# Nanobody variants against a TetR-family protein from Bacillales

The target is the transcriptional regulator TetR C-terminal Firmicutes type domain-containing protein from Bacillales.

Target sequence: MWFEYFKEHKPFFASLFRSNSTLSFQKKFLTFIMGELEKKLNTNTSVNKNIDTHIVLKFLGTAVMGILESYVLDEIDNDVEYVATQVGELMRRNI

Starting nanobody, numbered sequentially along the chain: EVQLVESGGGLVQTGGSLRLSCTASGSLSDLINVGWYRQVPGTQYELVAGIFEYSSPQYEDSVKGRFTISRDNAKNTLYLQMNSLKPEDTGMYYCAGLDSDTFKVSWGQGTQVTVSS

Co-folded model of the target and the binder:
Amino acid sequence: MWFEYFKEHKPFFASLFRSNSTLSFQKKFLTFIMGELEKKLNTNTSVNKNIDTHIVLKFLGTAVMGILESYVLDEIDNDVEYVATQVGELMRRNI
Amino acid sequence: EVQLVESGGGLVQTGGSLRLSCTASGSLSDLINVGWYRQVPGTQYELVAGIFEYSSPQYEDSVKGRFTISRDNAKNTLYLQMNSLKPEDTGMYYCAGLDSDTFKVSWGQGTQVTVSS
Repeated sequence: MWFEYFKEHKPFFASLFRSNSTLSFQKKFLTFIMGELEKKLNTNTSVNKNIDTHIVLKFLGTAVMGILESYVLDEIDNDVEYVATQVGELMRRNI
Repeated sequence: EVQLVESGGGLVQTGGSLRLSCTASGSLSDLINVGWYRQVPGTQYELVAGIFEYSSPQYEDSVKGRFTISRDNAKNTLYLQMNSLKPEDTGMYYCAGLDSDTFKVSWGQGTQVTVSS
């Protein structure tokens, strides 16, 4: 879903990541990602039962944002399904 | 939801000029990182010019010195002044911007620019 959205709007998001405003954009984007992740994390609460929820969300959000940035800037494989699958597996192994 | 409507495209000879306009249905100031994009047939969309938060306007290398992006919040309009046009500038031109609250990208319908030799 998210990787496909970023593929759909790739030139727009690439321009944001390359701009002098990237720090301001990244803060807003991280906040947005953390909100979306919180929805999913609540369905898997047993894995994160004894870990501070805000720290988990920040950890995962920052990691996802970094991979999304690399994808839209063509720094990793352009196959959106491949990247989404690899990120999903990484999250499964480390949660 | 902000709607964007482009105008000002058309057919022009090499060396000519056009001014594109993009008018927002809501407030243009509700959008951040507004810009003009173009699609050359058979390629992906490319940024032509953008106004990003807290920075000077950015331009694609091939249009620097020829194109000027500007924003008039009083008229709720984003402009692209295109001078010294070349056949390579032919394409569909779109404006786009980001709603920072909903994180949704708004695109216009596009306006065709055709530069004849």

All structures and binding outcomes here are computational estimates, and none has been measured.

## L98G

In the starting binder, L98 of CDR3 rests against target F12 and F25, and L98G removes its side chain. All told, the variant is predicted to bind more strongly, and it becomes the running best.

G98 only grazes target F12, which gains binder N33 as a neighbour and loses A96. The salt bridge to target K28 passes from binder E53 to D101. Glycine may let the loop settle differently, but the contacts do not clearly explain the gain.

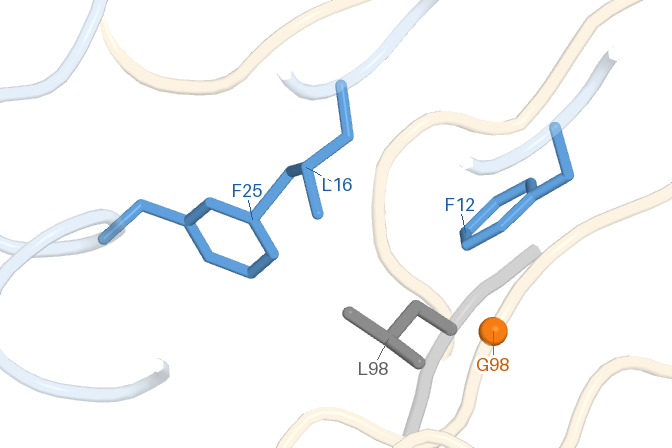
L98G with target F12, L16 and F25, showing the old side chain in gray, the new residue in orange and the target residues in blue. Dashes in these pictures mark polar contacts in a single prediction; only those that persist from model to model count as bonds in the text.

## E53R+F103Y

In the running best, E53 of CDR2 has no stable target contact. Binder F103, in CDR3, sits among target F13, F25, K28, F29 and F32, and its backbone hydrogen-bonds to Y5. The takeaway for this pair is that predicted binding deteriorates, so neither mutation is kept.

R53 finds no lasting partner. Y103 reaches target L16 but loses F25, K28 and the bond to Y5. Its hydroxyl may suit this largely nonpolar patch poorly, although the charge reversal at binder position 53 could also contribute.

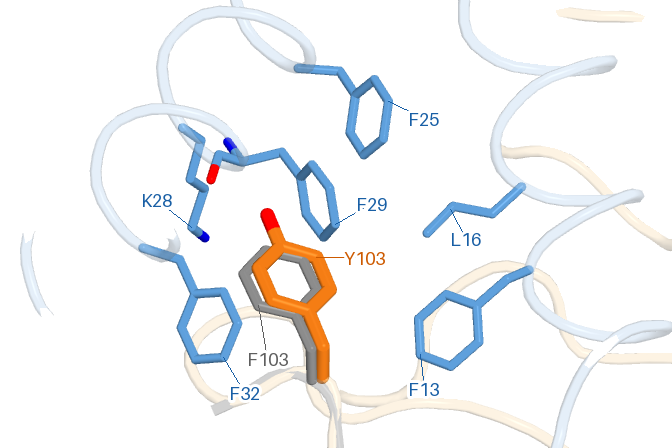
F103Y with target F13, L16, F25, K28, F29 and F32.

## L28I+D101Y+V105A

Binder L28, in CDR1, makes no consistent contact, while D101 pairs with target K28. Binder V105, in CDR3, lies against target H9, F12 and F13 and hydrogen-bonds to Y5 through its backbone. Modelled with the target, the variant appears to be a far weaker binder and is dropped.

No reliable binding arrangement emerges, so new contacts cannot be assigned. Removing a charge partner and shrinking a hydrophobic side chain are both plausible causes.

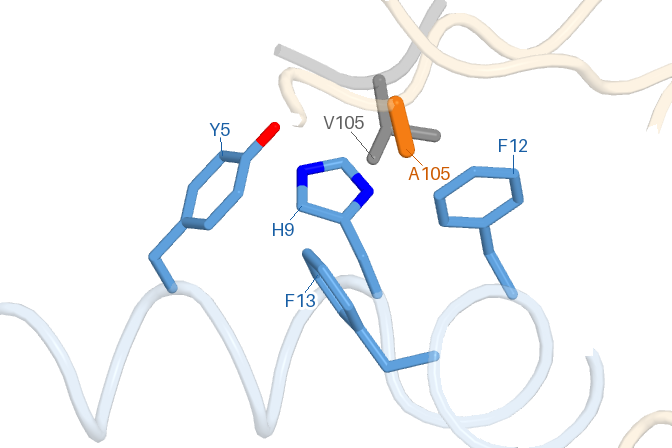
V105A with target Y5, H9, F12 and F13.

## Y54F+Q58Y+F103I

Binder Y54 and Q58, in CDR2, have no persistent contacts in the running best, whereas F103 occupies the target's phenylalanine cluster. The computed outcome is likely looser binding than the running best, which stays in place.

F54 and Y58 remain unengaged. I103 retains target F25, F29 and F32 but loses F13, K28 and the bond to Y5, while binder V105 gains packing against Y5. A branched isoleucine may fill the cluster less well than a flat ring, though its effect is not isolated.

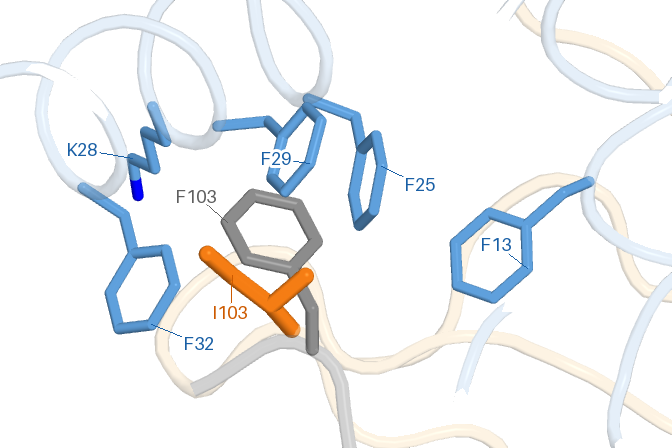
F103I with target F13, F25, K28, F29 and F32.

## S100E

Binder S100, in CDR3, only brushes target K28, and S100E gives it greater reach and a negative charge. Overall, the variant is predicted to bind about as strongly as the running best and is not adopted.

E100 forms a salt bridge with target K28. Binder D101 already pairs with that lysine, so another acid may add little.

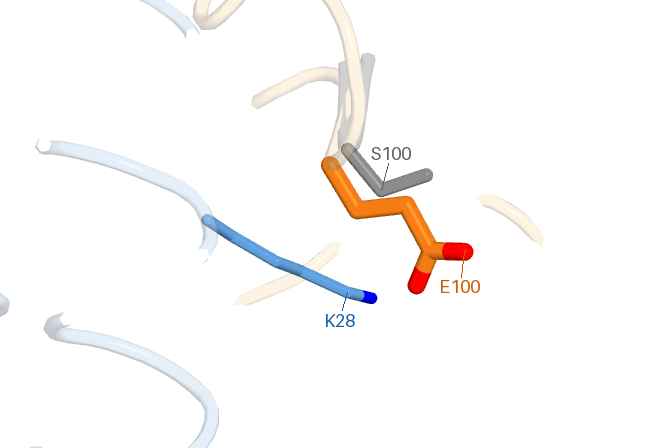
S100E with target K28.

## T102G+K104E+V105P

In CDR3, T102 lightly touches target F32 and K104 lightly touches target Y5. Binder V105 engages target Y5, H9, F12 and F13. The upshot is that predicted binding deteriorates, and the mutations are discarded.

G102 and E104 make only marginal contacts. P105 keeps target H9 and F12 but loses F13 and the bond to Y5, consistent with proline lacking a backbone NH. The salt bridge from binder D101 also disappears. These losses may outweigh new packing of binder F52 on target L16 and binder W107 on target F12.

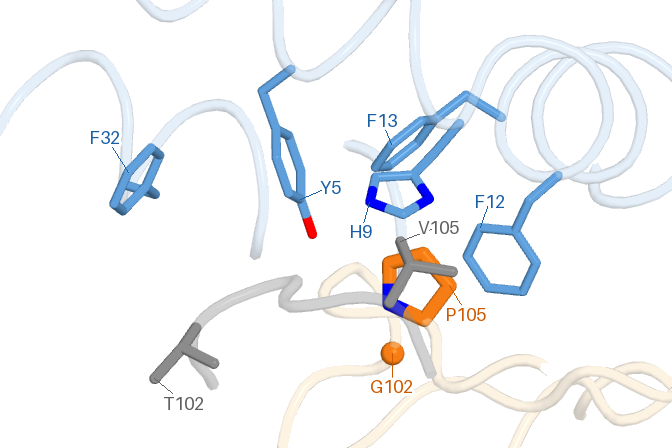
V105P and T102G with target Y5, H9, F12, F13 and F32.

## N33H

Binder N33, in CDR1, lies against target F12 and L16 and hydrogen-bonds to S15. In the modelled complex, N33H seems little different as a binder, so the running best stands.

H33 preserves the packing but not the hydrogen bond. The larger ring may compensate for the lost polar contact.

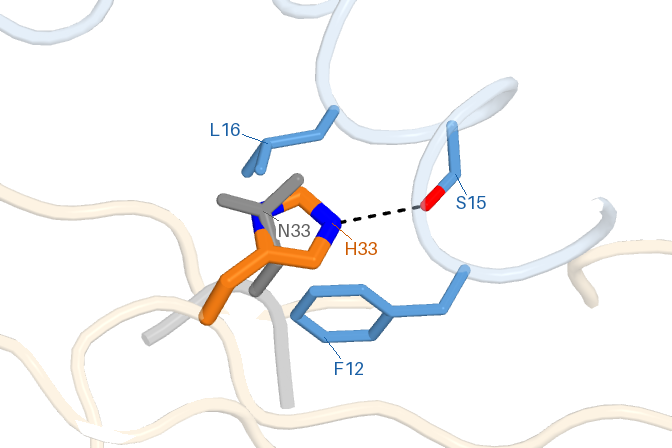
N33H with target F12, S15 and L16.

## N33H+D101K

This variant combines N33H, next to target F12, S15 and L16, with a charge reversal at binder D101, the partner of target K28. The prediction puts it roughly on par with the running best, and it is not adopted.

K101 gives up the salt bridge and skims target F32. Binder E53 now pairs with target K28, while binder Y37 and Q58 gain packing on target S15 and S19, respectively. These additions may offset the loss.

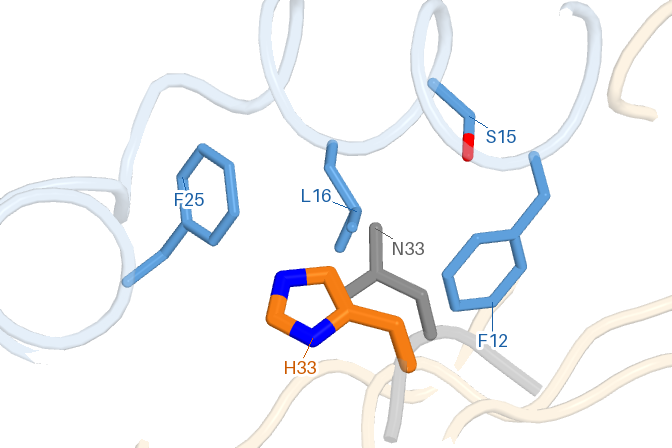
N33H with target F12, S15, L16 and F25.

## E53D

E53D shortens a CDR2 acid that has no stable contact in the running best. On balance, the variant is expected to bind much as before, and E53 stays.

D53 rests against target S21 in a loop, and binder N33 gains a hydrogen bond to the backbone of target F12. Binder D101 loses its salt bridge, so the changes may roughly cancel.

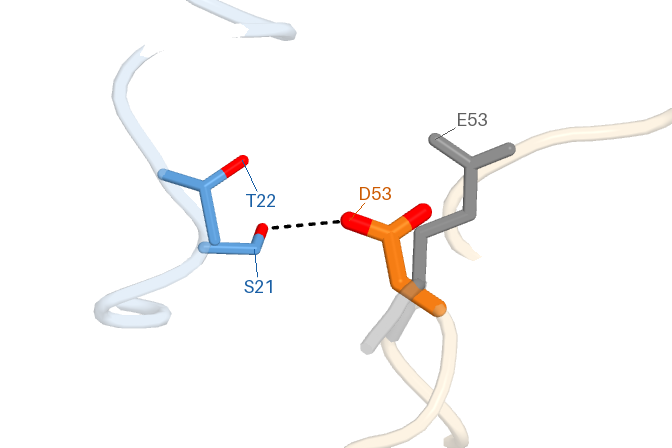
E53D with target S21 and T22.

## G97I+S100T+V105T

In CDR3, G97 and S100 make glancing contacts with target F12 and K28, respectively, and V105 sits against target H9, F12 and F13. The takeaway here is that predicted binding deteriorates sharply, and the variant is rejected.

I97 and T100 remain peripheral. T105 keeps the backbone bond to target Y5 but loses F13. Binder N33 also loses target F12, and binder F103 loses its bond to Y5. Bulk at position 97 may distort the loop, or the hydroxyl at 105 may suit its aromatic neighbours poorly.

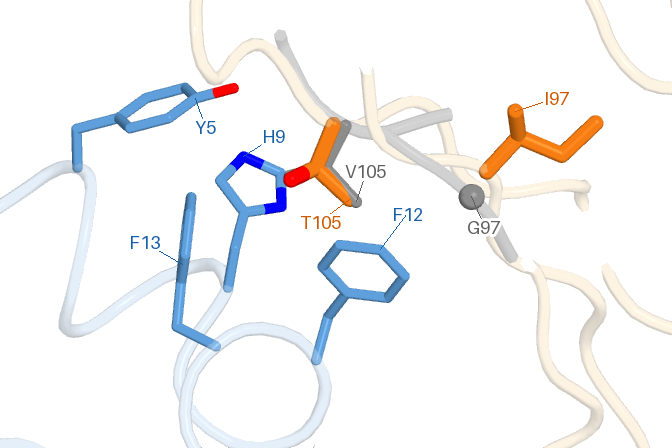
V105T and G97I with target Y5, H9, F12 and F13.

## N33H+S100E+D101K

This variant unites mutations already tried. Binder N33 contacts target F12, S15 and L16, while binder S100 grazes target K28 and D101 pairs with it. Modelled in complex, the variant appears to be a stronger binder, and all three mutations join L98G in the running best.

H33 keeps target F12 and L16, and K101 skims target F32. E100 both packs against target K28 and forms a salt bridge with it. Binder E53 also pairs with that lysine and hydrogen-bonds to target S24. Since S100E and N33H+D101K are each neutral separately, the gain seems to need the combination, perhaps because position 100 serves K28 better once the competing acid at 101 is gone.

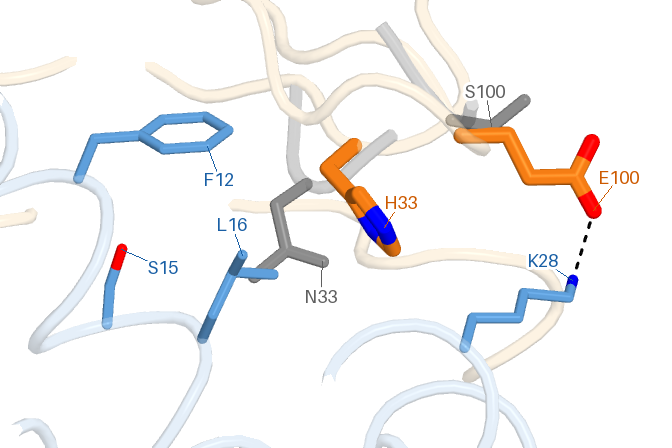
N33H and S100E with target F12, S15, L16 and K28.

## G98L+E100A+V105P

Binder G98 scarcely reaches target F12, E100 pairs with target K28, and V105 supplies a backbone bond to target Y5. The computed outcome is much looser binding than the running best, which is retained.

L98 meets target F12, F13 and F25, but A100 has no lasting contact. P105 keeps its packing without the hydrogen bond, and binder W107 loses its bond to target H9. The missing polar interactions may cost more than the added packing returns.

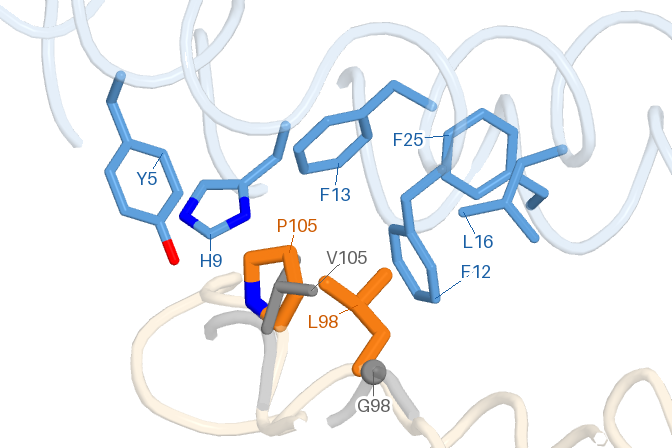
V105P and G98L with target Y5, H9, F12, F13, L16 and F25.

## H33R+K101R

Arginine replaces both binder H33, which lies against target F12 and L16, and binder K101, which brushes target F32. All told, the variant is predicted to bind far more weakly and is set aside.

R33 keeps the packing and hydrogen-bonds to the backbone of target S15, while R101 stays marginal. Binder F52 loses target S15, and binder E53 loses its bond to target S24. R33 may crowd CDR2, but the contacts do not fully explain so large a decline.

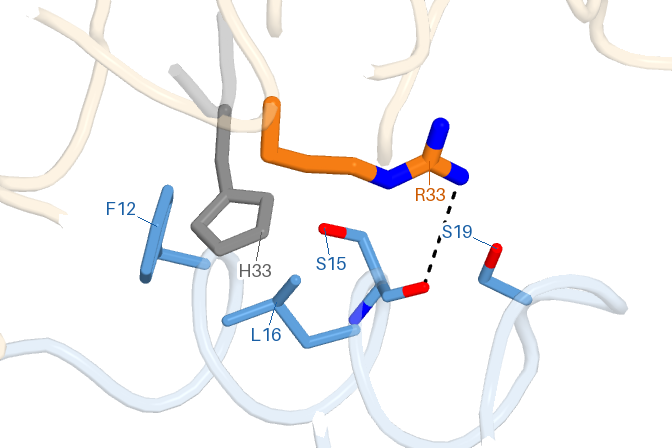
H33R with target F12, S15, L16 and S19.

## F52I+E53M+T102F

Binder F52, in CDR2, covers target S15, L16 and S19 and makes a backbone bond to S21. Binder E53 engages target S24 and K28, and T102 grazes target F32. The result is a steep fall in predicted binding, so none of the mutations is kept.

The binder shifts on the target. I52 retains only target L16, and M53 touches S24 and K28 without polar bonds. F102 settles on target F25, K28 and F29, while binder F103 loses F13, F25 and K28. The new ring may displace its neighbour, compounding the CDR2 losses.

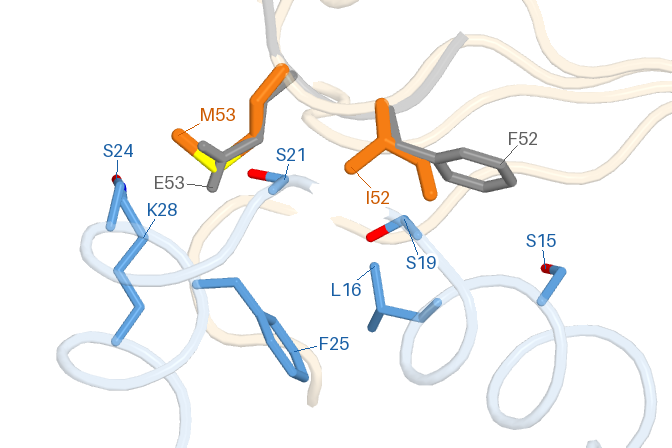
F52I and E53M with target S15, L16, S19, S21, S24, F25 and K28.

## Y54G+G98L

Y54G removes a CDR2 ring with no stable contact, and G98L restores leucine where glycine only skims target F12. In the modelled complex, the variant appears to be a stronger binder and becomes the running best.

G54 remains unengaged, while L98 nestles against target F12, F13 and F25. Binder I32, Q44 and Y45 gain packing on target K28, P11 and F12, respectively. Binder Y37 loses target P11, and binder F52 loses target S15 and S19. Filling the aromatic patch may help, but removing this leucine is favorable in the starting design. Its value may depend on the surrounding mutations, or Y54G may supply the gain.

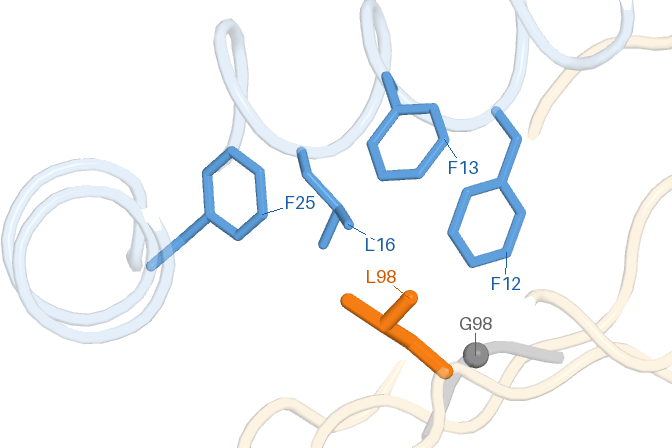
G98L with target F12, F13, L16 and F25.

## Q58L

Binder Q58 now rests on target S19 and hydrogen-bonds to the backbone of N20. The prediction for Q58L is far looser binding than the running best, so glutamine stays.

L58 still touches target S19 but cannot make the side-chain hydrogen bond. Binder I32, H33 and Q44 lose packing elsewhere, while Y37 and F52 gain some. The amide probably helps position the binder against this polar loop.

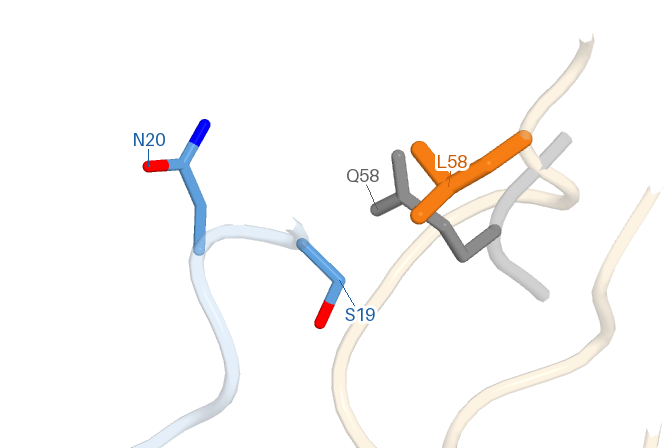
Q58L with target S19 and N20.

## G97A+E100P

Binder G97 lies at the edge of target F12, and E100 packs and pairs with target K28. The takeaway for this pair is that predicted binding deteriorates greatly, and both mutations are discarded.

A97 stays marginal, and P100 loses hold of the lysine. Binder H33 and Y45 also lose packing on target F12. The missing salt bridge is a plausible cause, although either mutation could also restrict the CDR3 backbone.

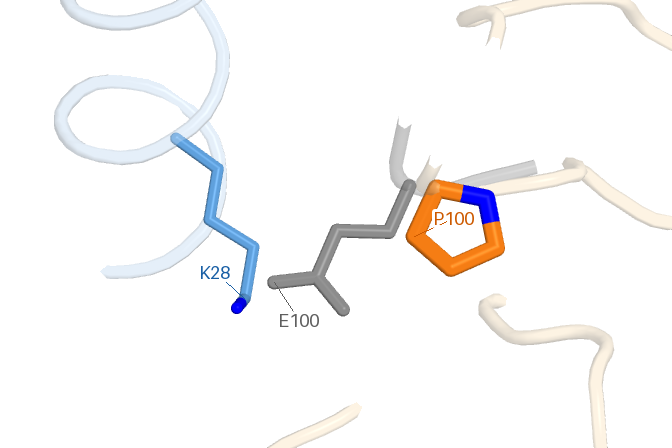
E100P with target K28.

## S55G+G97E+F103L

Binder S55, in CDR2, hydrogen-bonds to target S21, G97 grazes target F12, and F103 fills the phenylalanine cluster. Modelled with the target, the variant appears to be a much weaker binder and is not carried forward.

G55 loses the hydrogen bond, and E97 adds no firm contact. L103 keeps target Y5, F29 and F32 but loses F13, F25 and K28. Poorer filling of the cluster, the lost bond and a charge beside target F12 may all contribute.

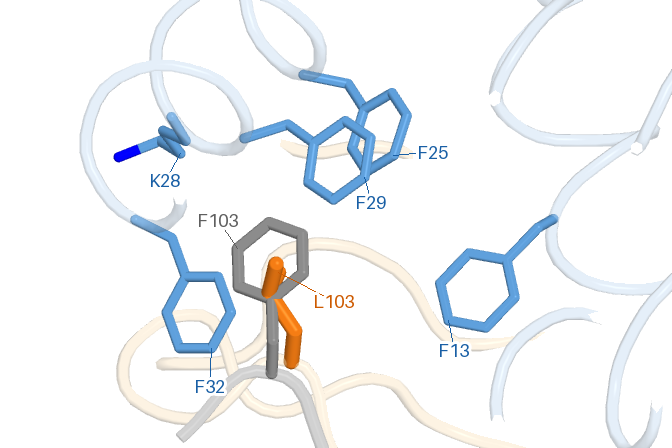
F103L with target F13, F25, K28, F29 and F32.

## N33H+Y54G+S100E+D101K

The best design overall carries these four mutations, with position 98 back to leucine. It is predicted to bind far more strongly than the starting nanobody, and its interface is modelled with confidence.

Final sequence: EVQLVESGGGLVQTGGSLRLSCTASGSLSDLIHVGWYRQVPGTQYELVAGIFEGSSPQYEDSVKGRFTISRDNAKNTLYLQMNSLKPEDTGMYYCAGLDEKTFKVSWGQGTQVTVSS

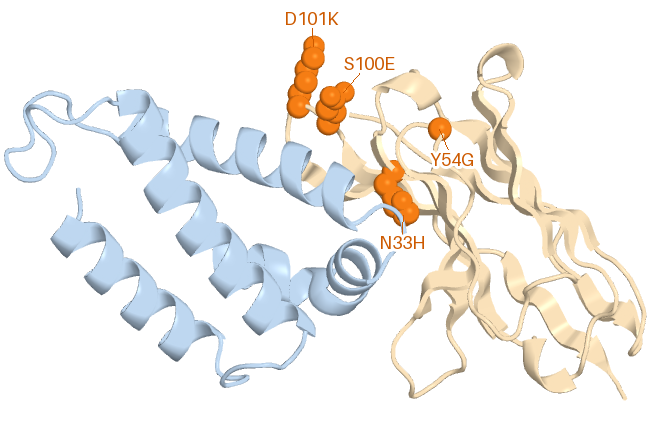
The whole final complex, with the target in pale blue, the binder in pale orange and the side chains that differ from the start as orange spheres.

## What the target wants from a binder

The predictions favor hydrophobic CDR3 side chains against the target's aromatic helical surface: phenylalanine at 103 for target F13, F25, F29 and F32, and valine at 105 for target H9, F12 and F13. Both also hydrogen-bond to target Y5 through the backbone. Binder H33 and framework Y37, Y45 and W107 surround target F12, as does L98, whose benefit is uncertain and may depend on context.

Around this core, the predictions favor polar partners. Binder E53 and E100 pair with target K28, an arrangement that pays off alongside H33 and K101. Binder S55 and Q58 hydrogen-bond to the target's S19–S21 loop, with the ring of binder F52 packed nearby. Position 54 needs no side chain in the final design.

The clearest change to avoid is replacing the amide of Q58 with leucine. Variants that replace F103 or V105, enlarge G97, strip the charge from E100, put arginine at 33 and 101, or add a ring at 102 while altering F52 and E53 are also predicted to bind more weakly. Those mutations are tested only in combinations, so their individual costs remain uncertain.